User: Which surface of the histidine utilization repressor from Enterobacteriaceae does this nanobody cover?

Target, possibly a single domain of the protein: MYSSRSRSAPAPFYETVKQDICKKIADGVWQPHDRIPSEAELVAQYGFSRMTINRALRELTDEGWLVRLQGVGTFVAEPKRPVRAV

Starting nanobody: DVQLVESGGGLVQAGGSLRVSCAASGRTSSIDIMGWFRQAPGKEREFVAAIWWRVGIAYYADSVKGRFTISRDSAKNTVYLQMNSLKPEDTAVYYCAAFAINRSLGTGRIDVSSYWGQGTQVTVSS

Here is the predicted structure of the unmutated complex.
Amino acid sequence: MYSSRSRSAPAPFYETVKQDICKKIADGVWQPHDRIPSEAELVAQYGFSRMTINRALRELTDEGWLVRLQGVGTFVAEPKRPVRAV
Amino acid sequence: DVQLVESGGGLVQAGGSLRVSCAASGRTSSIDIMGWFRQAPGKEREFVAAIWWRVGIAYYADSVKGRFTISRDSAKNTVYLQMNSLKPEDTAVYYCAAFAINRSLGTGRIDVSSYWGQGTQVTVSS
């Protein structure tokens, strides 16, 4: 029986979604104030569970990449700007 | 705090037009987004339109695209909703909303504060 070496485990699905979204923002495909696809549209696009997509969006919101307005949509946040001393 | 006052509601025949207004007062410099929601009797409140205050980018619910236009007058701290080609199913109380996006200085976490008006009745007769 021939066995092959396995590589490291792939990233969790929610991490893949986060990386893809962050790359689109970093590359300028999505600009601040842009509406990103809805949770349902992302589920359809990726083929992952609603829980997986929701976790990715929630984590990106908590990390300051996205702003979620319930009933309105999810938007790319303005870039972080530290408040400078007076 | 932010106070929101809607005006301009009324009775209009199907196919007609109406413009509603929302004036913001108080700590308005914190507002990032203003918009409109509506609630028909026995239904949940639903999104209609929103506009990013500083950049003027607008978003609409699918049910109103092409018929409704949101706009702003920065000098008056006022948002407008122009409603054309009105249908009986547009009958609702229309609520103005404002959203302030707050970023924590230390963590960078984002919180959203929301403010709501008392609503203005729009009735579209068939």
């Amino acid at each position: 029986m021939y066995s092959s070496r396995s590589r490291s485990a792939p990233a969790p699905f929610y991490e893949t979604v986060k990386q893809d979204i962050c790359k689109k923002i970093a590359d300028g495909v999505w600009q601040p104030h842009d509406r990103i696809p809805s949770e349902a549209e992302l589920v359809a696009q990726y083929g992952f569970s609603r829980m997986t997509i929701n976790r990715a969006l929630r984590e990106l919101t908590d990390e300051g990449w996205l702003v979620r307005l319930q009933g309105v949509g999810t938007f790319v946040a303005e870039p972080k700007r530290p408040v400078r001393a007076v | 705090d932010v106070q929101l006052v809607e005006s301009g509601g009324g009775l209009v025949q199907a196919g007609g037009s109406l413009r509603v207004s929302c004036a913001a007062s108080g700590r308005t410099s914190s507002i990032d987004i203003m918009g409109w929601f509506r609630q028909a009797p026995g239904k949940e409140r639903e999104f209609v339109a929103a506009i990013w205050w500083r950049v003027g980018i607008a978003y609409y619910a699918d049910s109103v695209k092409g018929r409704f236009t949101i706009s702003r007058d920065s000098a008056k701290n006022t948002v407008y909703l122009q409603m054309n080609s009105l249908k009986p199913e547009d009958t609702a109380v229309y609520y103005c909303a404002a959203f302030a996006i707050n970023r924590s200085l230390g963590t960078g976490r984002i919180d959203v504060s929301s403010y709501w008006g008392q609503g203005t009745q729009v009735t579209v007769s068939s």

Advisor: It covers the strands bearing the target's Val67, Leu69, Val72 and Phe75, the loop from Gln31 to Arg35, and a second loop around Glu78 and Lys80. All structures and binding outcomes here come from computation rather than measurement. Numbering runs sequentially along each chain, without an antibody scheme, and every substitution is in the binder.

User: What does Y59G do in CDR2?

Advisor: It is predicted to be severely damaging. The binder's Tyr59 hydrogen-bonds to the backbone of target His33 and Arg35 and rests against Arg35 and Phe75. Glycine has no side chain to do either job, and the variant has no reliable pose, suggesting that this tyrosine is an anchor. The starting design remains the current lead.

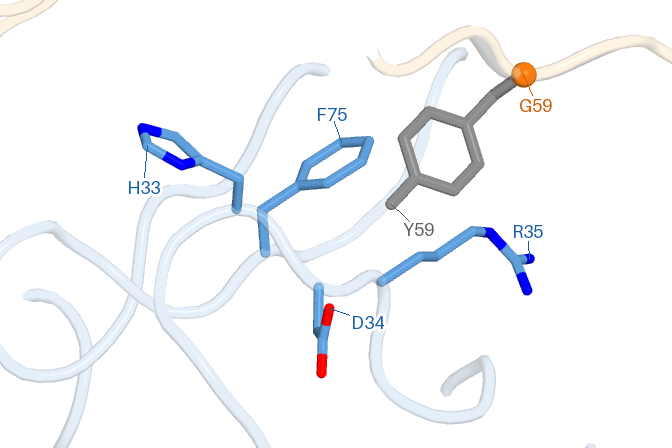
Y59G overlaid on the earlier pose near target His33, Arg35 and Phe75, with the old side chain gray, the new residue orange and target residues blue. Throughout, dashed lines are the polar contacts of just the one model drawn; only those that persist from model to model count as bonds in the text.

User: What about I33R/R103P?

Advisor: Predicted affinity is far lower. In the current lead, CDR1's Ile33 lies against target Leu69, while CDR3's Arg103 hydrogen-bonds to the backbone of target Glu78 and touches Lys80. The variant cannot be placed with confidence. A charge beside leucine or a proline constraining CDR3 could each be responsible.

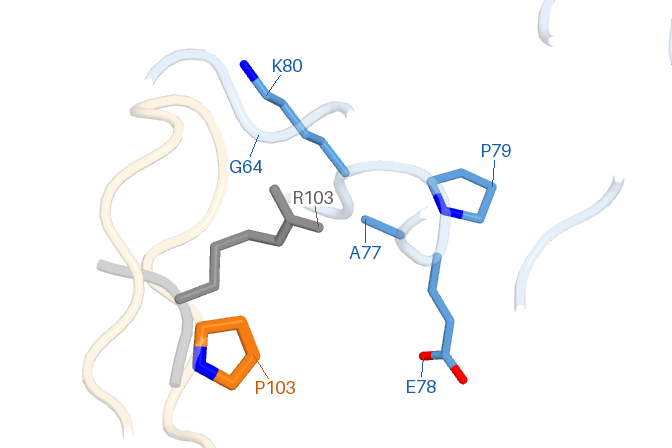
R103P overlaid on the earlier pose near target Glu78 and Lys80.

User: And R103A alone?

Advisor: That is computed to be unfavorable. Alanine keeps none of arginine's contacts with target Glu78 and Lys80. Elsewhere, binder Tyr59 loses its bond to target Arg35 and binder Ile110 leaves target Val67, although binder Ile57 now meets target His33. Arginine's reach and hydrogen bonding probably steady the wider interface.

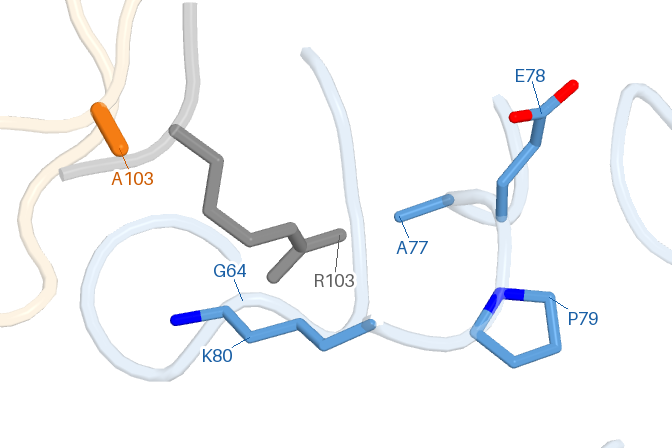
R103A beside target Glu78, Pro79 and Lys80.

User: How does A50G/I110D fare?

Advisor: It is expected to be a weaker binder. CDR2's Ala50 only grazes target Val72, and glycine loses that touch. CDR3's Ile110 sits against target Gly64 and Val67, whereas aspartate merely brushes Thr61, Val67 and Arg68. The pose shifts, and binder Tyr59 and Arg103 lose hydrogen bonds to the target backbone. A charge on a nonpolar patch is a plausible cause, but the glycine may contribute.

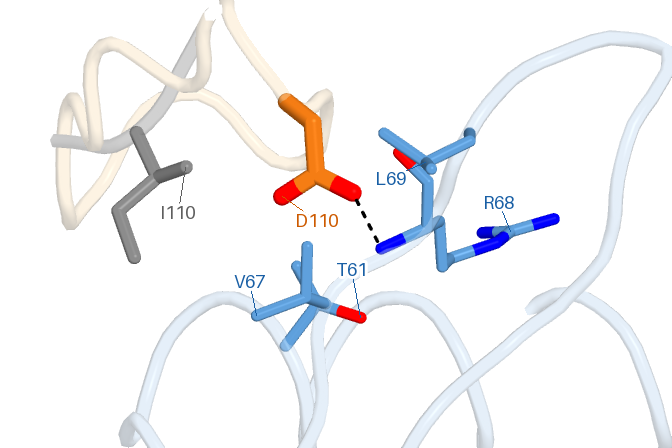
I110D near target Thr61, Val67 and Arg68, with the old binder overlaid on the new pose.

User: What happens with V55S/I57K/F99Y?

Advisor: This is a predicted gain, and the variant becomes the current lead. In CDR2, Ser55 hydrogen-bonds to target His33, where valine offered only nonpolar contact. Ile57 hardly reaches that histidine, but Lys57 lies along it, bonds to the backbone of target Pro32 and forms a salt bridge with Asp34. In CDR3, Tyr99 keeps phenylalanine's contact with target Leu69 and adds Val72. Polar side chains seem to suit the His33 loop, though no single substitution can take the credit.

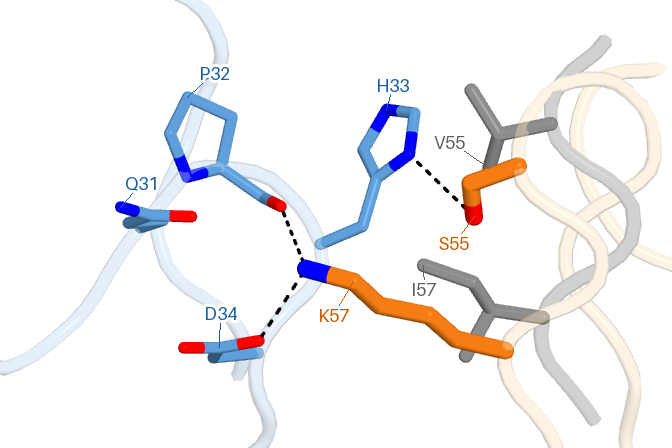
I57K and V55S beside target Pro32, His33 and Asp34.

User: What does I101V do in CDR3?

Advisor: Predicted affinity is higher, so it is carried forward. Valine is one carbon smaller than isoleucine and still touches target Val67. Binder Ser55 gains packing against target His33, while binder Phe37 and Tyr99 lose contact with target Gly71 and Val72, respectively. The smaller side chain may let the binder settle differently, but these contacts give no clear explanation.

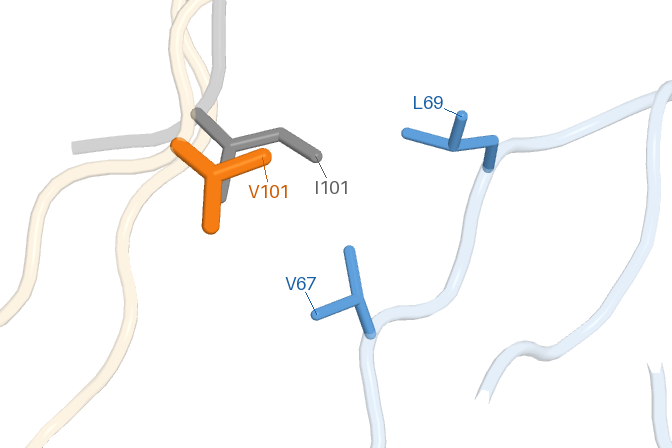
I101V beside target Val67 and Leu69.

User: How about I33P/Y59R?

Advisor: The pair is computed to be highly unfavorable. The binder's Pro33 retains isoleucine's contact with target Leu69. Arg59 still lies against target Arg35 and Phe75, but lacks tyrosine's backbone hydrogen bonds and brings a positive charge close to Arg35. Binder Trp52 also loses its bond to target His33. Lost bonds and repulsion are likely causes, although proline could also distort CDR1.

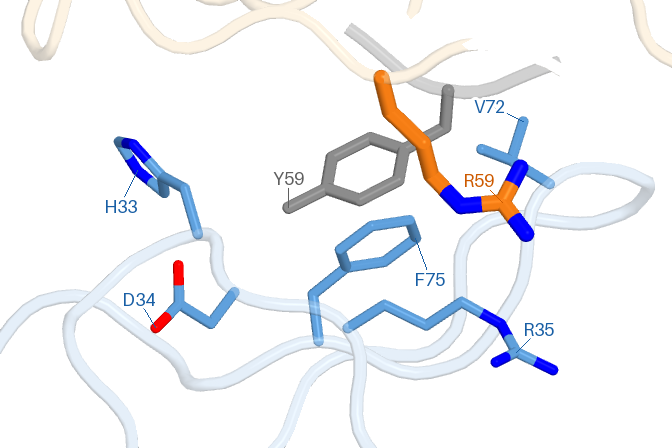
Y59R among target His33, Arg35 and Phe75.

User: And W53L in CDR2?

Advisor: It is predicted to be advantageous and joins the current lead. Neither tryptophan nor leucine makes lasting contact with the target here, so the contacts do not account for the result. An effect on the loop's shape is possible.

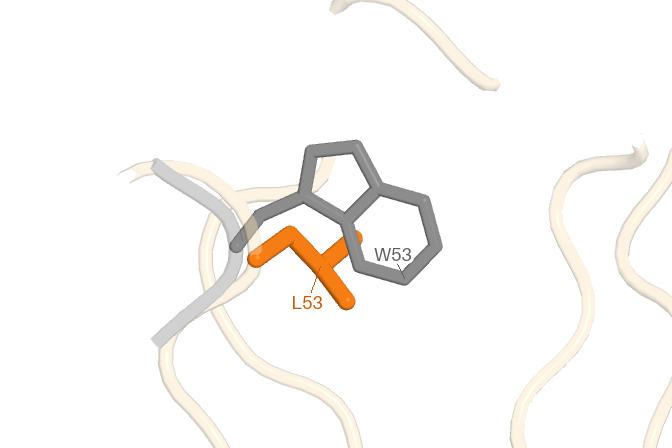
W53L, with no target residue close enough to be drawn.

User: What comes of R54S/G106V?

Advisor: Predicted affinity is essentially unchanged, and the current lead stays. CDR2's Arg54 forms a salt bridge with target Glu78, whereas serine only skims Glu78 and His33. Position 106 in CDR3 has no persistent target contact as glycine or valine. The salt bridge appears dispensable, unless the valine compensates indirectly.

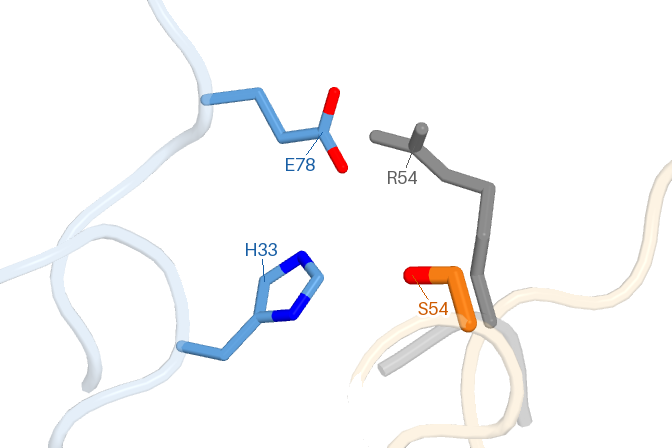
R54S near target His33 and Glu78.

User: What about Y59D/Y99M?

Advisor: This is a large predicted loss, with no dependable pose. It removes both the Tyr59 ring, which engages target His33 through Arg35 and Phe75, and the Tyr99 ring on target Leu69. Aspartate might seem a good partner for Arg35, but it is probably too short and polar to replace tyrosine. Methionine's share of the loss is unknown.

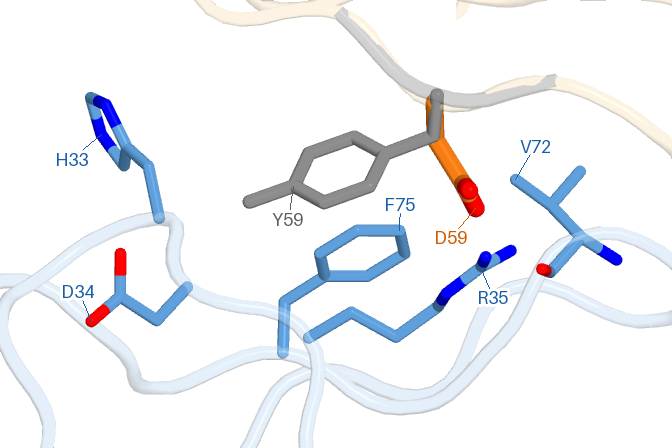
Y59D overlaid on the earlier pose near target His33, Arg35 and Phe75.

User: What does D32K do in CDR1?

Advisor: It is predicted to be tolerated, with no real change, and is not kept. Neither aspartate nor lysine holds a contact with the target, which probably explains why reversing the charge matters so little.

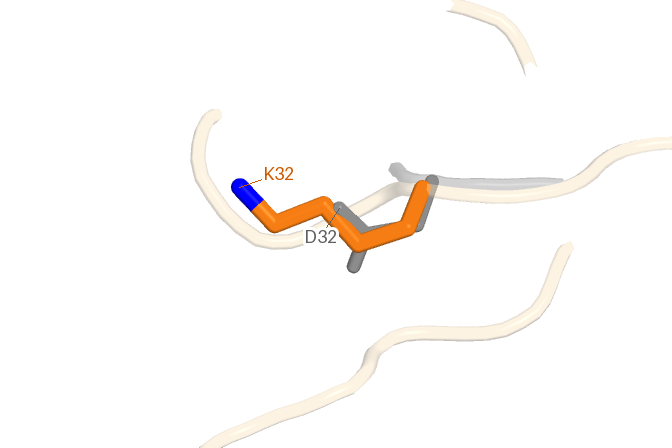
D32K, with no target residue near enough to be shown.

User: And L105A in CDR3?

Advisor: The substitution is computed to be neutral, leaving the current lead in place. Leu105 touches target Val83 in the starting design but has no stable contact in the current lead, and alanine only brushes target Lys80. Bulk seems unnecessary here.

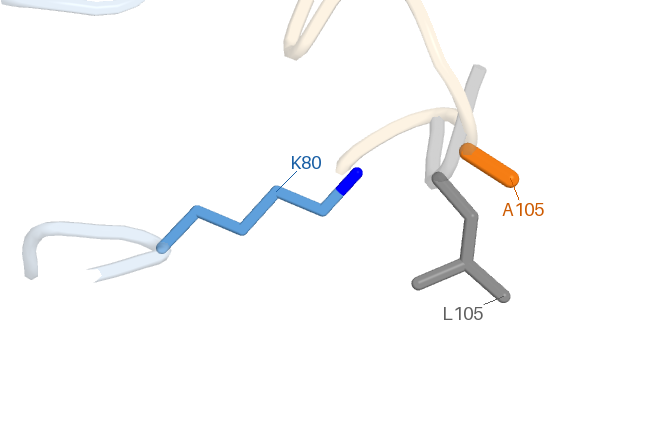
L105A near target Lys80.

User: How does R54H/R103W compare?

Advisor: Its predicted affinity is lower. His54 gives up the salt bridge to target Glu78 and scarcely touches His33. Trp103 lies against target Gly64 and Lys80 but lacks arginine's hydrogen bonds to the Gly64 and Glu78 backbones. Binder Leu105 picks up target Pro82. Given the earlier R54S/G106V and R103A results, position 103 is the likelier cause: bulk apparently cannot replace those bonds.

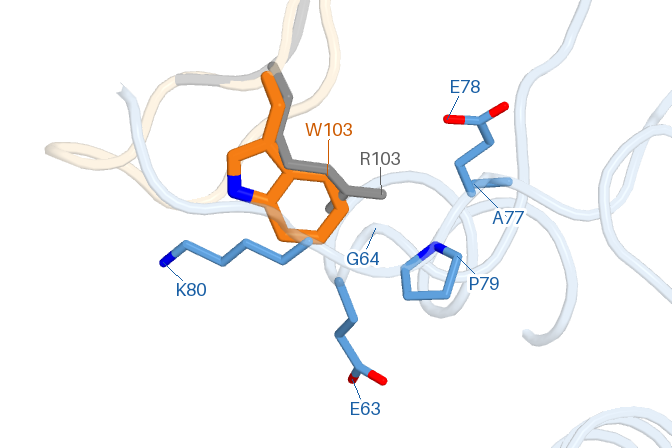
R103W among target Gly64, Glu78 and Lys80.

User: What happens with R54F/Y99H/R109E?

Advisor: The combination is predicted to be damaging. Phe54 has no lasting target contact in place of the Glu78 salt bridge, and His99 touches target Leu69 as tyrosine does. CDR3's position 109 just grazes target Asp62 as either arginine or glutamate. A more polar ring on leucine, or an acid near aspartate, could be costly, but the three effects cannot be separated.

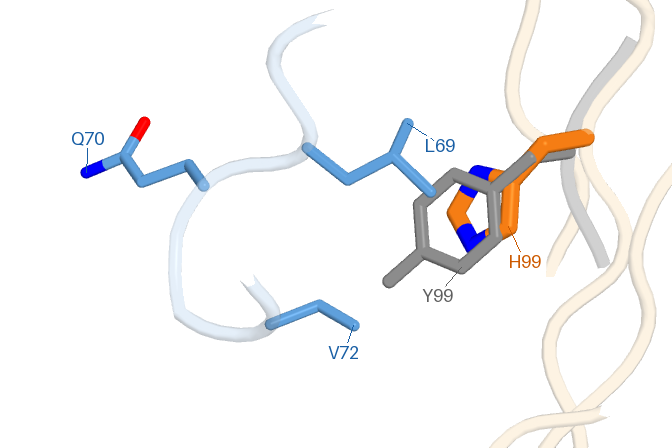
Y99H beside target Leu69, Gln70 and Val72.

User: And K57R/Y59F/Y99F?

Advisor: This variant is expected to be a much weaker binder. Arg57 retains lysine's contacts with target His33 and Asp34 but loses the bond to Pro32. Phe59 still meets target Arg35 and Phe75, but the backbone hydrogen bonds disappear along with the hydroxyl. Phe99 no longer holds target Leu69, and binder Ser55 loses its packing against target His33. These chemically conservative changes together strip several bonds from one target loop, which probably explains much of the loss.

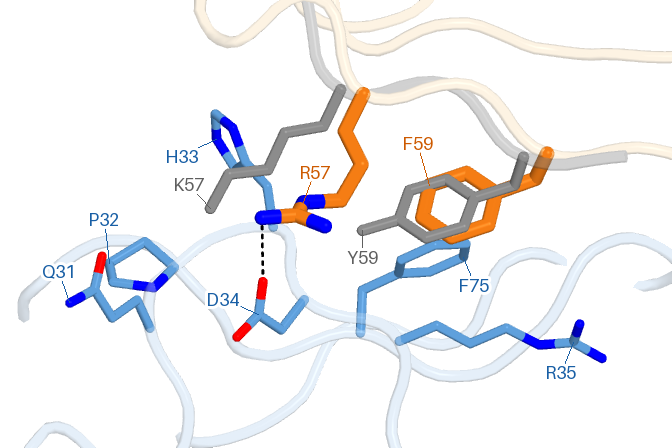
Y59F and K57R near target Pro32, His33, Asp34, Arg35 and Phe75.

User: What does S55R do?

Advisor: It is computed to be strongly unfavorable. Ser55 hydrogen-bonds to target His33 and sits snugly against it, while arginine makes only glancing contact with Pro32 and His33. Nearby binder Lys57 also loses its Pro32 bond and His33 packing. Some contacts shift around target Gly71 and Val72 too. The long, positive side chain probably fits poorly here and disturbs the lysine.

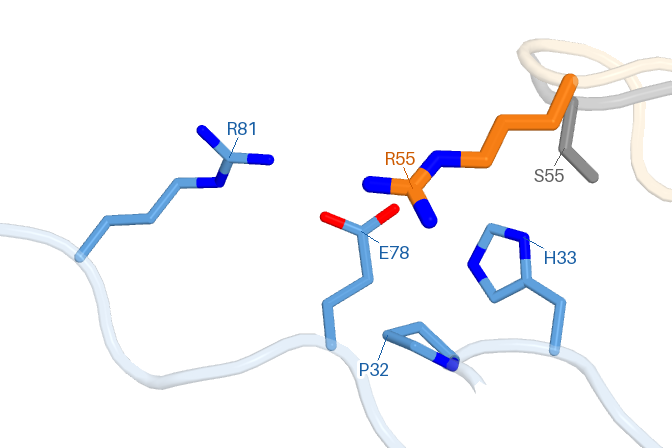
S55R near target Pro32, His33 and Glu78.

User: How about I31T/I33V in CDR1?

Advisor: Predicted affinity is higher, making this the current lead. The binder's position 31 has no regular target contact as isoleucine or threonine, and Val33 keeps isoleucine's contact with target Leu69. Binder Trp52 gains target Val67 but loses its His33 hydrogen bond, Tyr99 bonds to the backbone of target Gln70, and framework Phe37 takes over target Gly71 from Phe47. A subtle repacking may explain the gain, though neither substitution is tested alone.

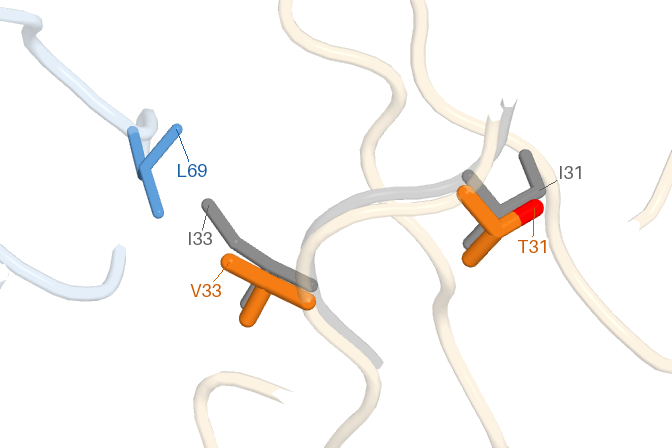
I33V and I31T, with target Leu69.

User: Which design is best overall?

Advisor: That latest variant, which carries I31T/I33V/W53L/V55S/I57K/F99Y/I101V. It has a confidently modelled interface and is expected to be a much stronger binder than the starting nanobody.

Final sequence: DVQLVESGGGLVQAGGSLRVSCAASGRTSSTDVMGWFRQAPGKEREFVAAIWLRSGKAYYADSVKGRFTISRDSAKNTVYLQMNSLKPEDTAVYYCAAYAVNRSLGTGRIDVSSYWGQGTQVTVSS

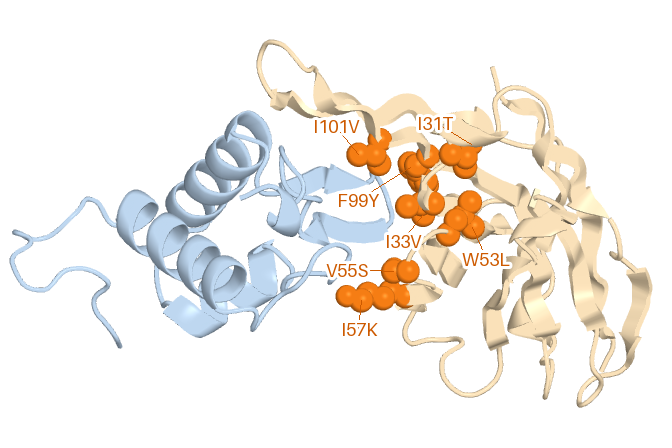
The final complex, with the target pale blue, the binder pale orange and side chains that differ from the start as orange spheres.

User: So what does this target want from a binder?

Advisor: At the target's Pro32 to Arg35 loop, the predictions favor well-placed hydrogen bonds. Binder Tyr59 appears central, offering a ring for target Phe75 and a hydroxyl for the loop backbone. Every variant replacing it shows a large predicted loss, though only glycine is tested alone. Beside it, the favored combination is a small polar Ser55 at target His33 and Lys57 reaching target Asp34.

Over the target's Val67, Leu69 and Val72, the predictions favor compact nonpolar side chains, namely binder Val33, Val101, Ile110 and Val112, alongside the rings of Phe37, Phe47, Trp52 and Tyr99. At the edge, they favor binder Arg103 bonding to the backbone of target Gly64 and Glu78. The binder's positions 32 and 105 look permissive, and its Arg54 salt bridge seems optional.

The predictions argue against replacing Tyr59 or Arg103 and against arginine at position 55. More tentatively, since the evidence comes from combined substitutions, they disfavor charges at binder positions 33 and 110, which face the target's nonpolar strands.